# Interface mutations in a minibinder designed against a Helicobacter FeoA-like protein

Target, the ferrous iron transporter FeoA-like domain-containing protein from Helicobacter: MNLYDCQKGKHYKITQLKTQDEILKHRLLTMGIYENAIISISHTTLTKSTIAVMIGNTQIALRGNEAKSIEVVAL

Starting design, an 86-residue minibinder: DLKFRIAGDLEGATKQELRDIIVIIRQILNSQPKEPSKKSKEKKIKKMLSDLFDFIDKQPDTKGVIQKIENGIFKIISAIESYVNN

This is the structural model for those sequences.
């Protein structure tokens, strides 16, 4: 499943980054968004056009389409 | 220590995308524990947020306006990090 469809407040493990945008991929990796990292959704806009995710003590704002490129599994 | 980052490059962002980021920033601030000794700083940050929303809603989508909004967002992020971590 992808991160966009995840339930807020639950924890997931990242399995794959599917984006073809190498600049975005590099930024995600440097922020801690990489394979096997544990991630949760902390905040969303009403339409999920933007979501905030938590990795460790870092909150990261993602566009909805960016979140759709991040594959996860439930823990 | 709380860190807040934005994944996508904001260059070329629309006003709506920037506005959505500010909504998320406001939610993050509102989710923080309230400390009476920091009430003045919180009020100042809330005013910075309110002023930026008003600016966005009144301005056209021009490159100069978008850059000013981006600068305002990073200023607010820095203020929130200082508020939470100090």
């Amino acid at each position: 499943m992808n991160l966009y469809d995840c339930q807020k407040g639950k924890h997931y493990k990242i399995t794959q980054l599917k984006t073809q945008d190498e600049i975005l991929k590099h930024r995600l990796l440097t922020m801690g968004i990489y394979e096997n990292a544990i991630i949760s959704i902390s905040h969303t806009t009403l339409t999920k056009s933007t979501i905030a995710v938590m990795i460790g003590n870092t909150q990261i704002a993602l566009r909805g389409n960016e979140a759709k490129s991040i594959e996860v599994v439930a823990l | 220590d709380l860190k807040f980052r934005i994944a996508g490059d904001l260059e070329g962002a629309t006003k709506q995308e920037l506005r959505d980021i500010i909504v998320i920033i406001r939610q993050i601030l509102n989710s923080q524990p309230k400390e009476p000794s920091k009430k003045s700083k919180e009020k100042k940050i809330k005013k910075m947020l309110s002023d930026l929303f008003d600016f966005i809603d009144k301005q056209p989508d021009t490159k100069g306006v978008i850059q000013k909004i981006e600068n305002g967002i990073f200023k607010i992020i820095s203020a929130i990090e200082s508020y939470v971590n100090n």

## The binding site

The binder's first strand pairs with a target strand through backbone hydrogen bonds to target Asn57, Gln59 and Ala61. The following loop reaches target Arg27 and Arg63, while binder helix 1 lies across the target surface around His43, Thr45 and Thr50. All structures and binding effects described here are computed, not measured.

Each mutant is built on and compared with the current lead, initially the starting design. Mutations always refer to the binder.

## The paired strand and adjoining loop

All told, the R5F mutant is predicted to bind the target more strongly. Binder Phe5 keeps the strand pairing and the contact with target Met31, and also meets target Thr58. An aromatic ring plausibly suits the nonpolar methionine better than a charged arginine does. This mutant becomes the current lead.

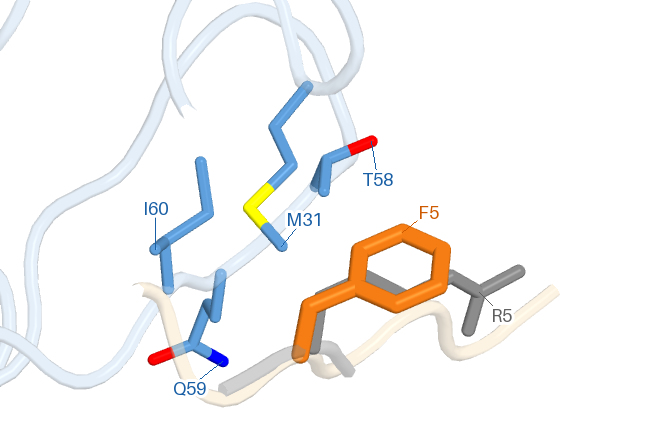
R5F beside target Met31, Thr58, Gln59 and Ile60, with the old side chain gray, the new one orange and target residues blue. In every panel, a dashed line is a polar contact in that particular model; the description keeps to bonds found in a majority of the models.

The model suggests that D9N, A13P and V23A together leave affinity far lower than before. Binder position 9 gives up its backbone hydrogen bond to target Arg63, position 13 now only grazes that arginine, and Ala23 no longer rests on target Thr45. Proline may distort the loop, although no single mutation can be blamed.

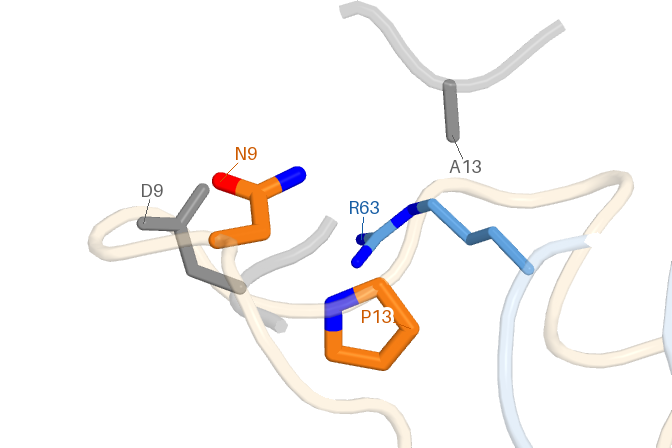
D9N and A13P near target Arg63.

Consider F5K. Relative to the current lead, predicted affinity is lowered. Binder Lys5 retains the strand pairing and still lies against target Met31 and Thr58, so the contacts do not explain the decline. A flexible, charged chain may cover this patch less well than a ring.

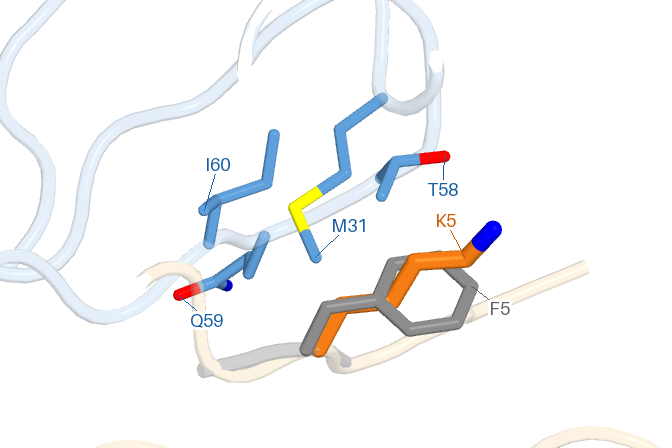
F5K beside target Met31, Thr58, Gln59 and Ile60.

As for K3E, I6V and E17N, the modelled binder ends up binding much worse. Neutral Asn17 hydrogen-bonds to target Ser49 but cannot replace the glutamate's salt bridge with target Arg63. Binder position 6 also loses its backbone bond to target Arg27. Either loss could outweigh the new hydrogen bond from binder Glu3 to target Thr58.

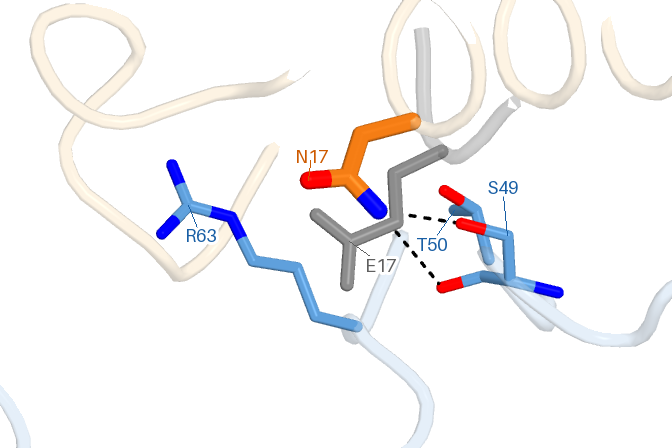
E17N among target Ser49, Thr50 and Arg63.

For A7K, the computed verdict is strongly detrimental. Binder Lys7 forms a salt bridge with target Glu66, but the alanine's backbone hydrogen bonds to target Arg27 and Ala61 disappear. A small side chain probably lets the backbone approach closely enough to make them.

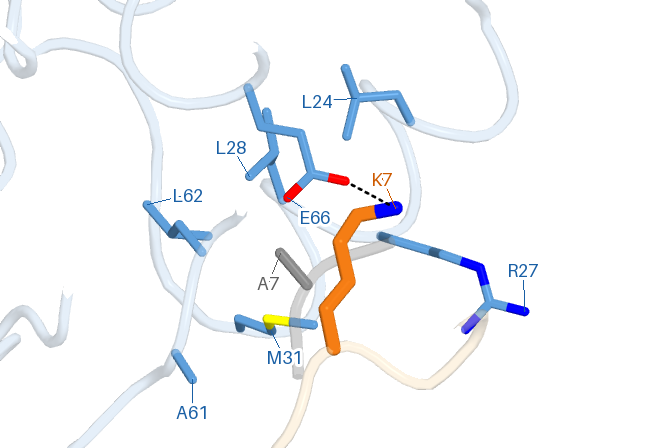
A7K amid target residues including Arg27, Ala61, Leu62 and Glu66.

## Helix 1 together with the strand and loop

The predicted effect of G12L, A13S and D20F on binding is strongly negative. The mutant cannot be placed reliably on the target, leaving its contacts unknown. In the current lead, binder Asp20 hydrogen-bonds to target Thr45 and Thr47 and to the backbone of target Ser49 and Thr50. Phenylalanine cannot sustain that network, though the loop mutations near target Arg63 may also contribute.

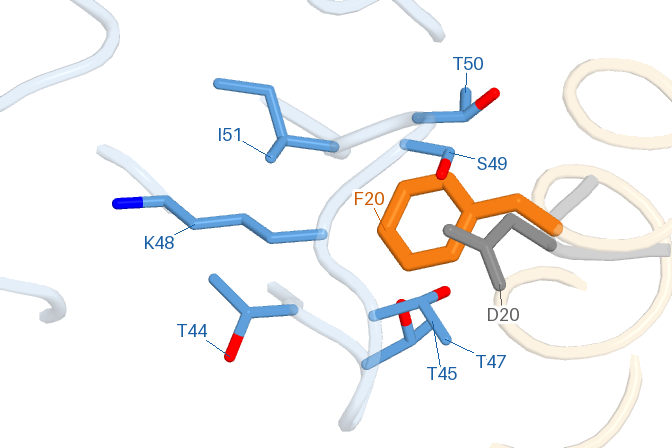
D20F, superimposed on the current lead's pose, with target residues including Thr45, Thr47, Ser49 and Thr50.

Overall, the mutant carrying L2H, F4V and I24Y is expected to bind far more weakly. Again, no dependable binding geometry emerges. In the current lead, binder Phe4 covers target Gln59 and Ala61, and binder Ile24 nestles among target His43, Thr45 and Thr50 through Ala52. Valine may underfill the first site and tyrosine crowd the second, but the mutations are not separated here.

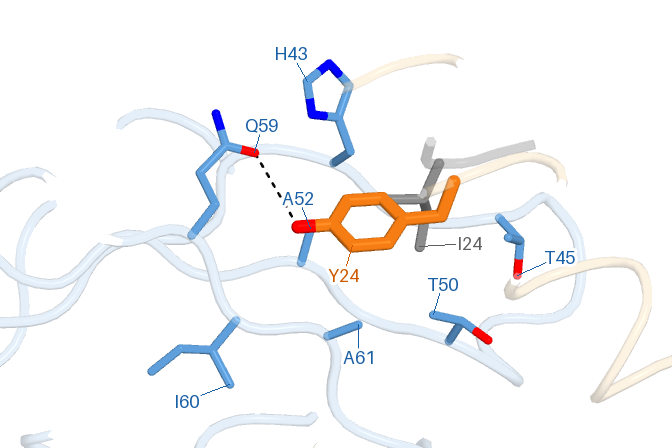
I24Y with target residues including His43, Thr45, Thr50 and Ala52.

Modelling indicates that I6Q leaves affinity much lower than before. Binder Gln6 leans on target Ala61, but the backbone bond to target Arg27 is absent, as are the contacts of binder Lys3 with target Thr58 and binder Ala13 with target Arg63. Isoleucine's nonpolar bulk may help hold this part of the binder in shape.

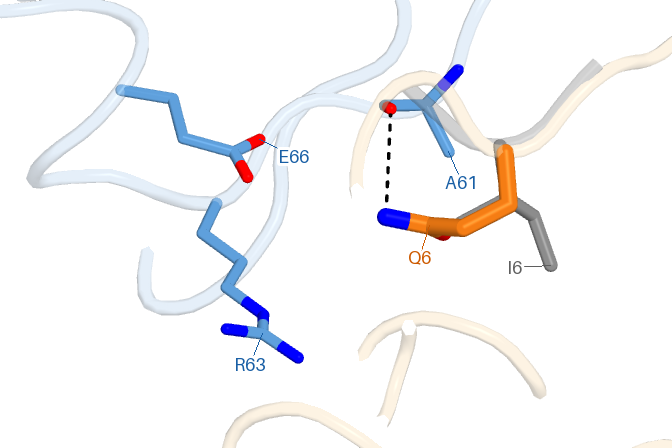
I6Q near target Ala61, Arg63 and Glu66.

Take A7D. Against the current lead, computed affinity is sharply lowered. Whereas binder Ala7 bonds through its backbone to target Arg27 and Ala61, the mutant has no trustworthy placement. As with lysine, a larger, charged residue seems ill suited to the space near target Leu24, Leu28 and Leu62.

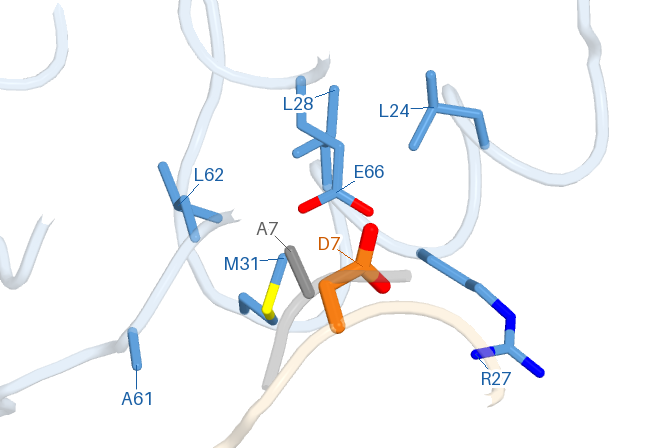
A7D amid target residues including Leu24, Arg27, Leu28 and Leu62.

## The strand and its flanking contacts

With L2F, F5K and I28V, the binder ends up binding better in the prediction. Binder Phe2 lies against target Gln59, which leucine only brushed, Val28 keeps target His43 but releases Gln59, and Lys5 preserves the earlier contacts. New backbone bonds join binder Lys3 to target Asn57 and binder Gly8 to target Glu66, while binder Ala7 meets target Leu62. Because F5K alone is unfavorable, the gain presumably arises from the other mutations or from the combination. All three are carried forward in the current lead.

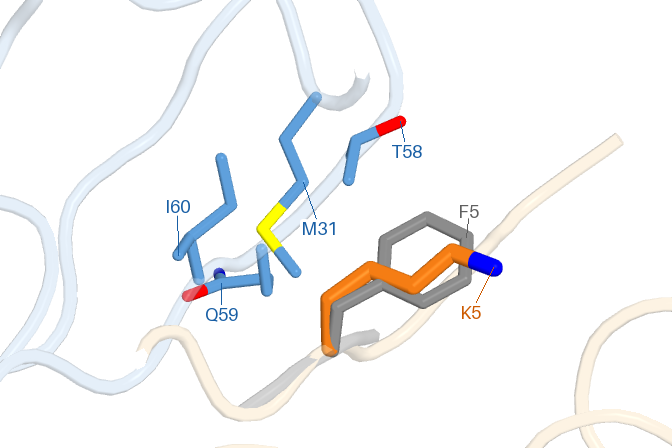
F5K in the triple mutant, beside target Met31, Thr58, Gln59 and Ile60.

The combination of I6Q, E11K and V23E is predicted to be highly detrimental. The mutated positions keep their contacts, although binder Ala7 leaves target Leu62. I6Q is the natural suspect, given its effect alone. Its backbone bond to target Arg27 survives here, however, so loss of that bond cannot explain this result.

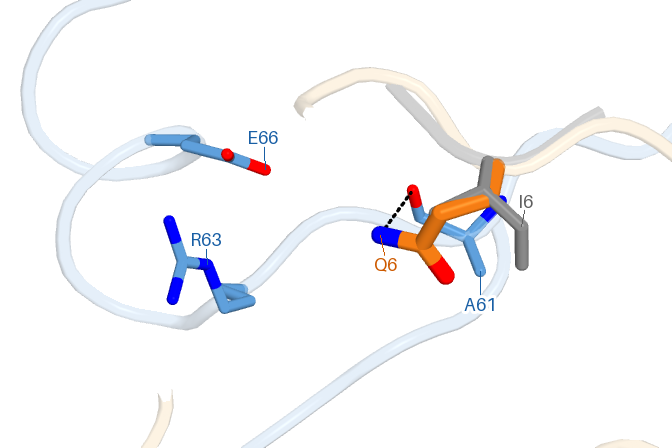
I6Q in the triple mutant, near target Ala61, Arg63 and Glu66.

The computed effect of F4L on binding is markedly negative. Binder Leu4 still touches target Gln59 but no longer reaches target Ala61, and the binder's loop loses contacts with target Arg63 and Glu66. Hydrophobicity alone appears insufficient, and the broad ring is probably needed to span the target strand.

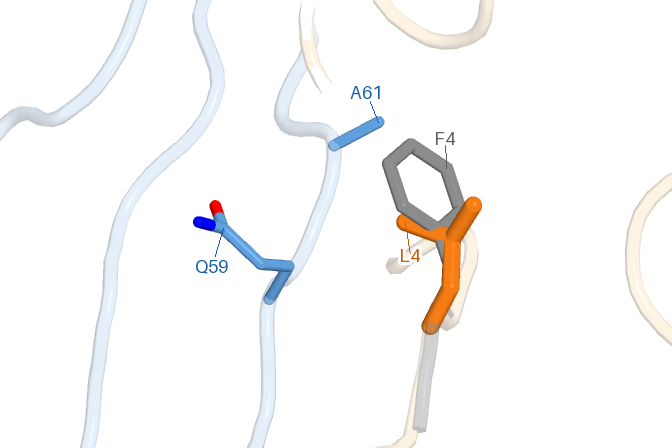
F4L against target Gln59 and Ala61.

## The interface rim and the helix–strand surface

On balance, the E11K mutant is predicted to bind the target about as strongly as the current lead. Binder Glu11 only skims target Arg63, and Lys11 makes no persistent contact. Tolerance of a charge reversal suggests that this side chain contributes little. The mutation is not retained.

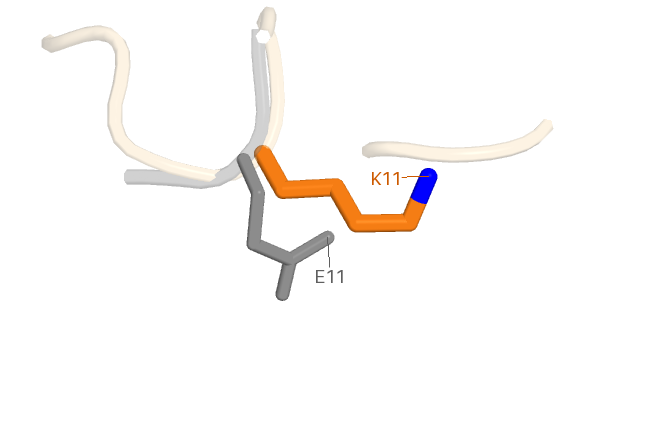
E11K, with no target residue near enough to be drawn.

The model suggests that D1S, I6Q and I21M leave affinity far lower. Binder Met21 adds target Ala61 to the existing contact with target Thr50, and position 1 stays marginal. Binder Gln6 lacks the backbone bond to target Arg27, and Ala7 again parts from target Leu62. The result fits the earlier cost of I6Q and leaves the other two mutations unresolved.

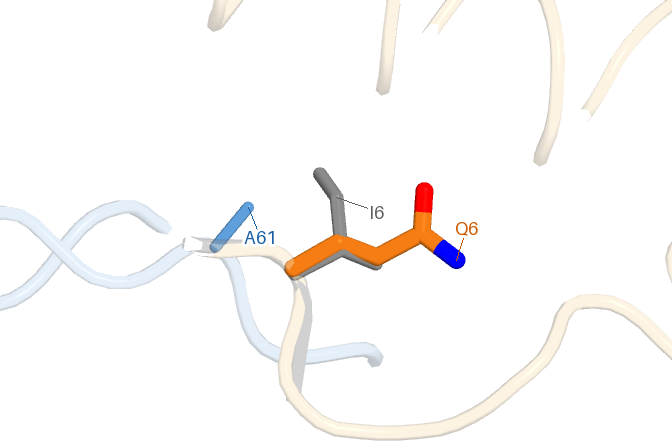
I6Q beside target Ala61.

Consider V23E alone. Predicted affinity is neither appreciably raised nor lowered, and the current lead stands. Binder Glu23 largely gives up valine's contact with target Thr45, while binder Gln27 gains a hydrogen bond to target His43. With E11K and V23E each tolerated, I6Q is the likeliest cause of the decline when the three are combined.

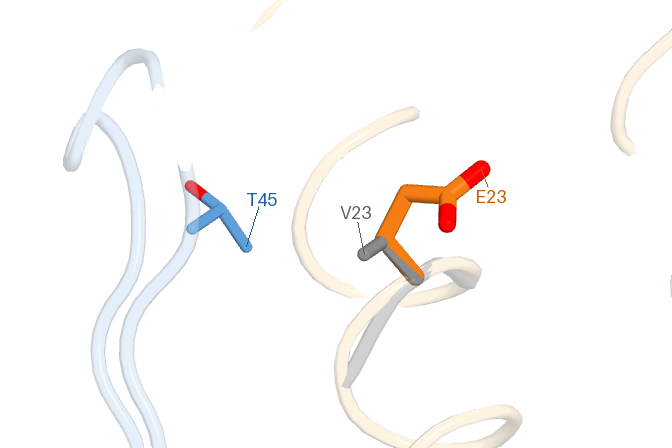
V23E beside target Thr45.

As for I21S, the binder is expected to bind much worse. Binder Ser21 hydrogen-bonds to target Thr50 in place of isoleucine's nonpolar contact, but binder Phe4 loses target Ala61, and hydrogen bonds to target Thr47 and Glu66 vanish. Bulk at this position may brace both helix and strand against the target.

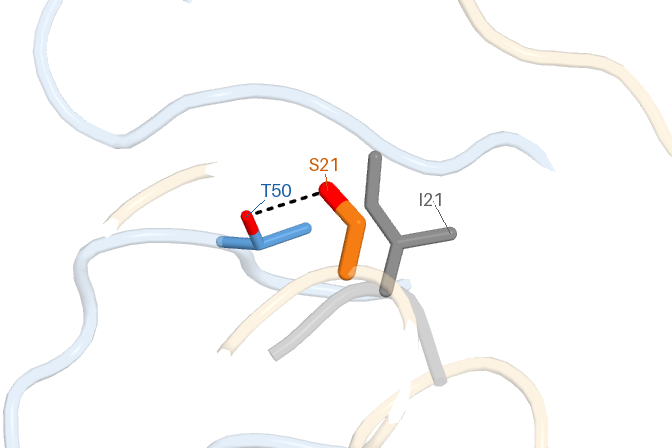
I21S beside target Thr50.

For V23E with K43R and T62V, the computed change in binding is inconsequential, and none is kept. Binder Glu23 behaves as it does alone, scarcely reaching target Thr45. Binder positions 43, in helix 2, and 62, in a loop, have no lasting contact with the target before or after mutation.

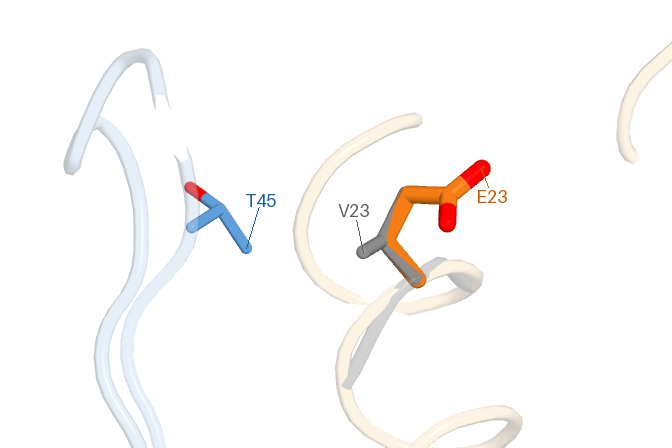
V23E in the triple mutant, beside target Thr45.

The predicted effect of I6Q, I21M and K68I on binding is strongly negative. Binder Met21 again reaches target Ala61, and position 68, in helix 3, stays out of the interface. The binder's strand loses backbone bonds to target Arg27 and Asn57, and the flanking Phe2 and Ala7 release target Gln59 and Leu62, respectively. Glutamine at binder position 6 is again the probable cause, though this mutant does not isolate it.

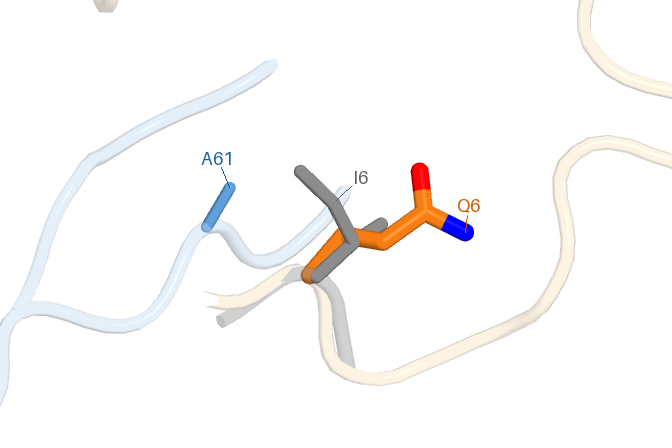
I6Q next to target Ala61.

## What the target wants from a binder

The best design overall is the lead obtained through R5F followed by L2F, F5K and I28V. It differs from the start by L2F, R5K and I28V, is predicted to bind far better, and has a confidently modelled interface.

Final design: DFKFKIAGDLEGATKQELRDIIVIIRQVLNSQPKEPSKKSKEKKIKKMLSDLFDFIDKQPDTKGVIQKIENGIFKIISAIESYVNN

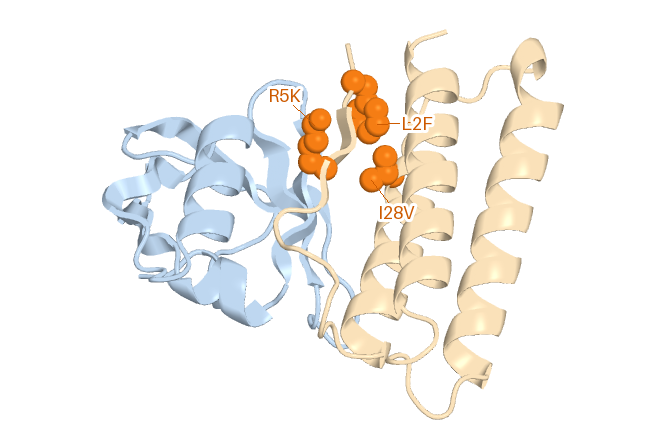
The final complex, with the target pale blue, the binder pale orange and side chains that differ from the start shown as orange spheres.

The predictions favor a binder strand whose backbone pairs with target Asn57, Gln59 and Ala61. On the binder, they favor an aromatic Phe4 spanning that target strand, isoleucine at position 6 and a small Ala7 beside target Leu62. Binder position 5, against target Met31, prefers phenylalanine to arginine or lysine in single comparisons, yet accepts lysine alongside Phe2 and Val28. Phe5 is untested with that pair.

On binder helix 1, the favored arrangement has acidic Glu17 paired with target Arg63, Asp20 bonded into the target loop around Thr47, and nonpolar Ile21 and Ile24 against target Thr50. Of these, only Ile21 is tested alone. Binder positions 11 and 23 tolerate the charge changes tried, without predicted gain.

The predictions argue against leucine at binder position 4, glutamine at 6, charged residues at 7 and serine at 21. In these models, a new salt bridge or hydrogen bond does not make up for lost backbone pairing or nonpolar packing.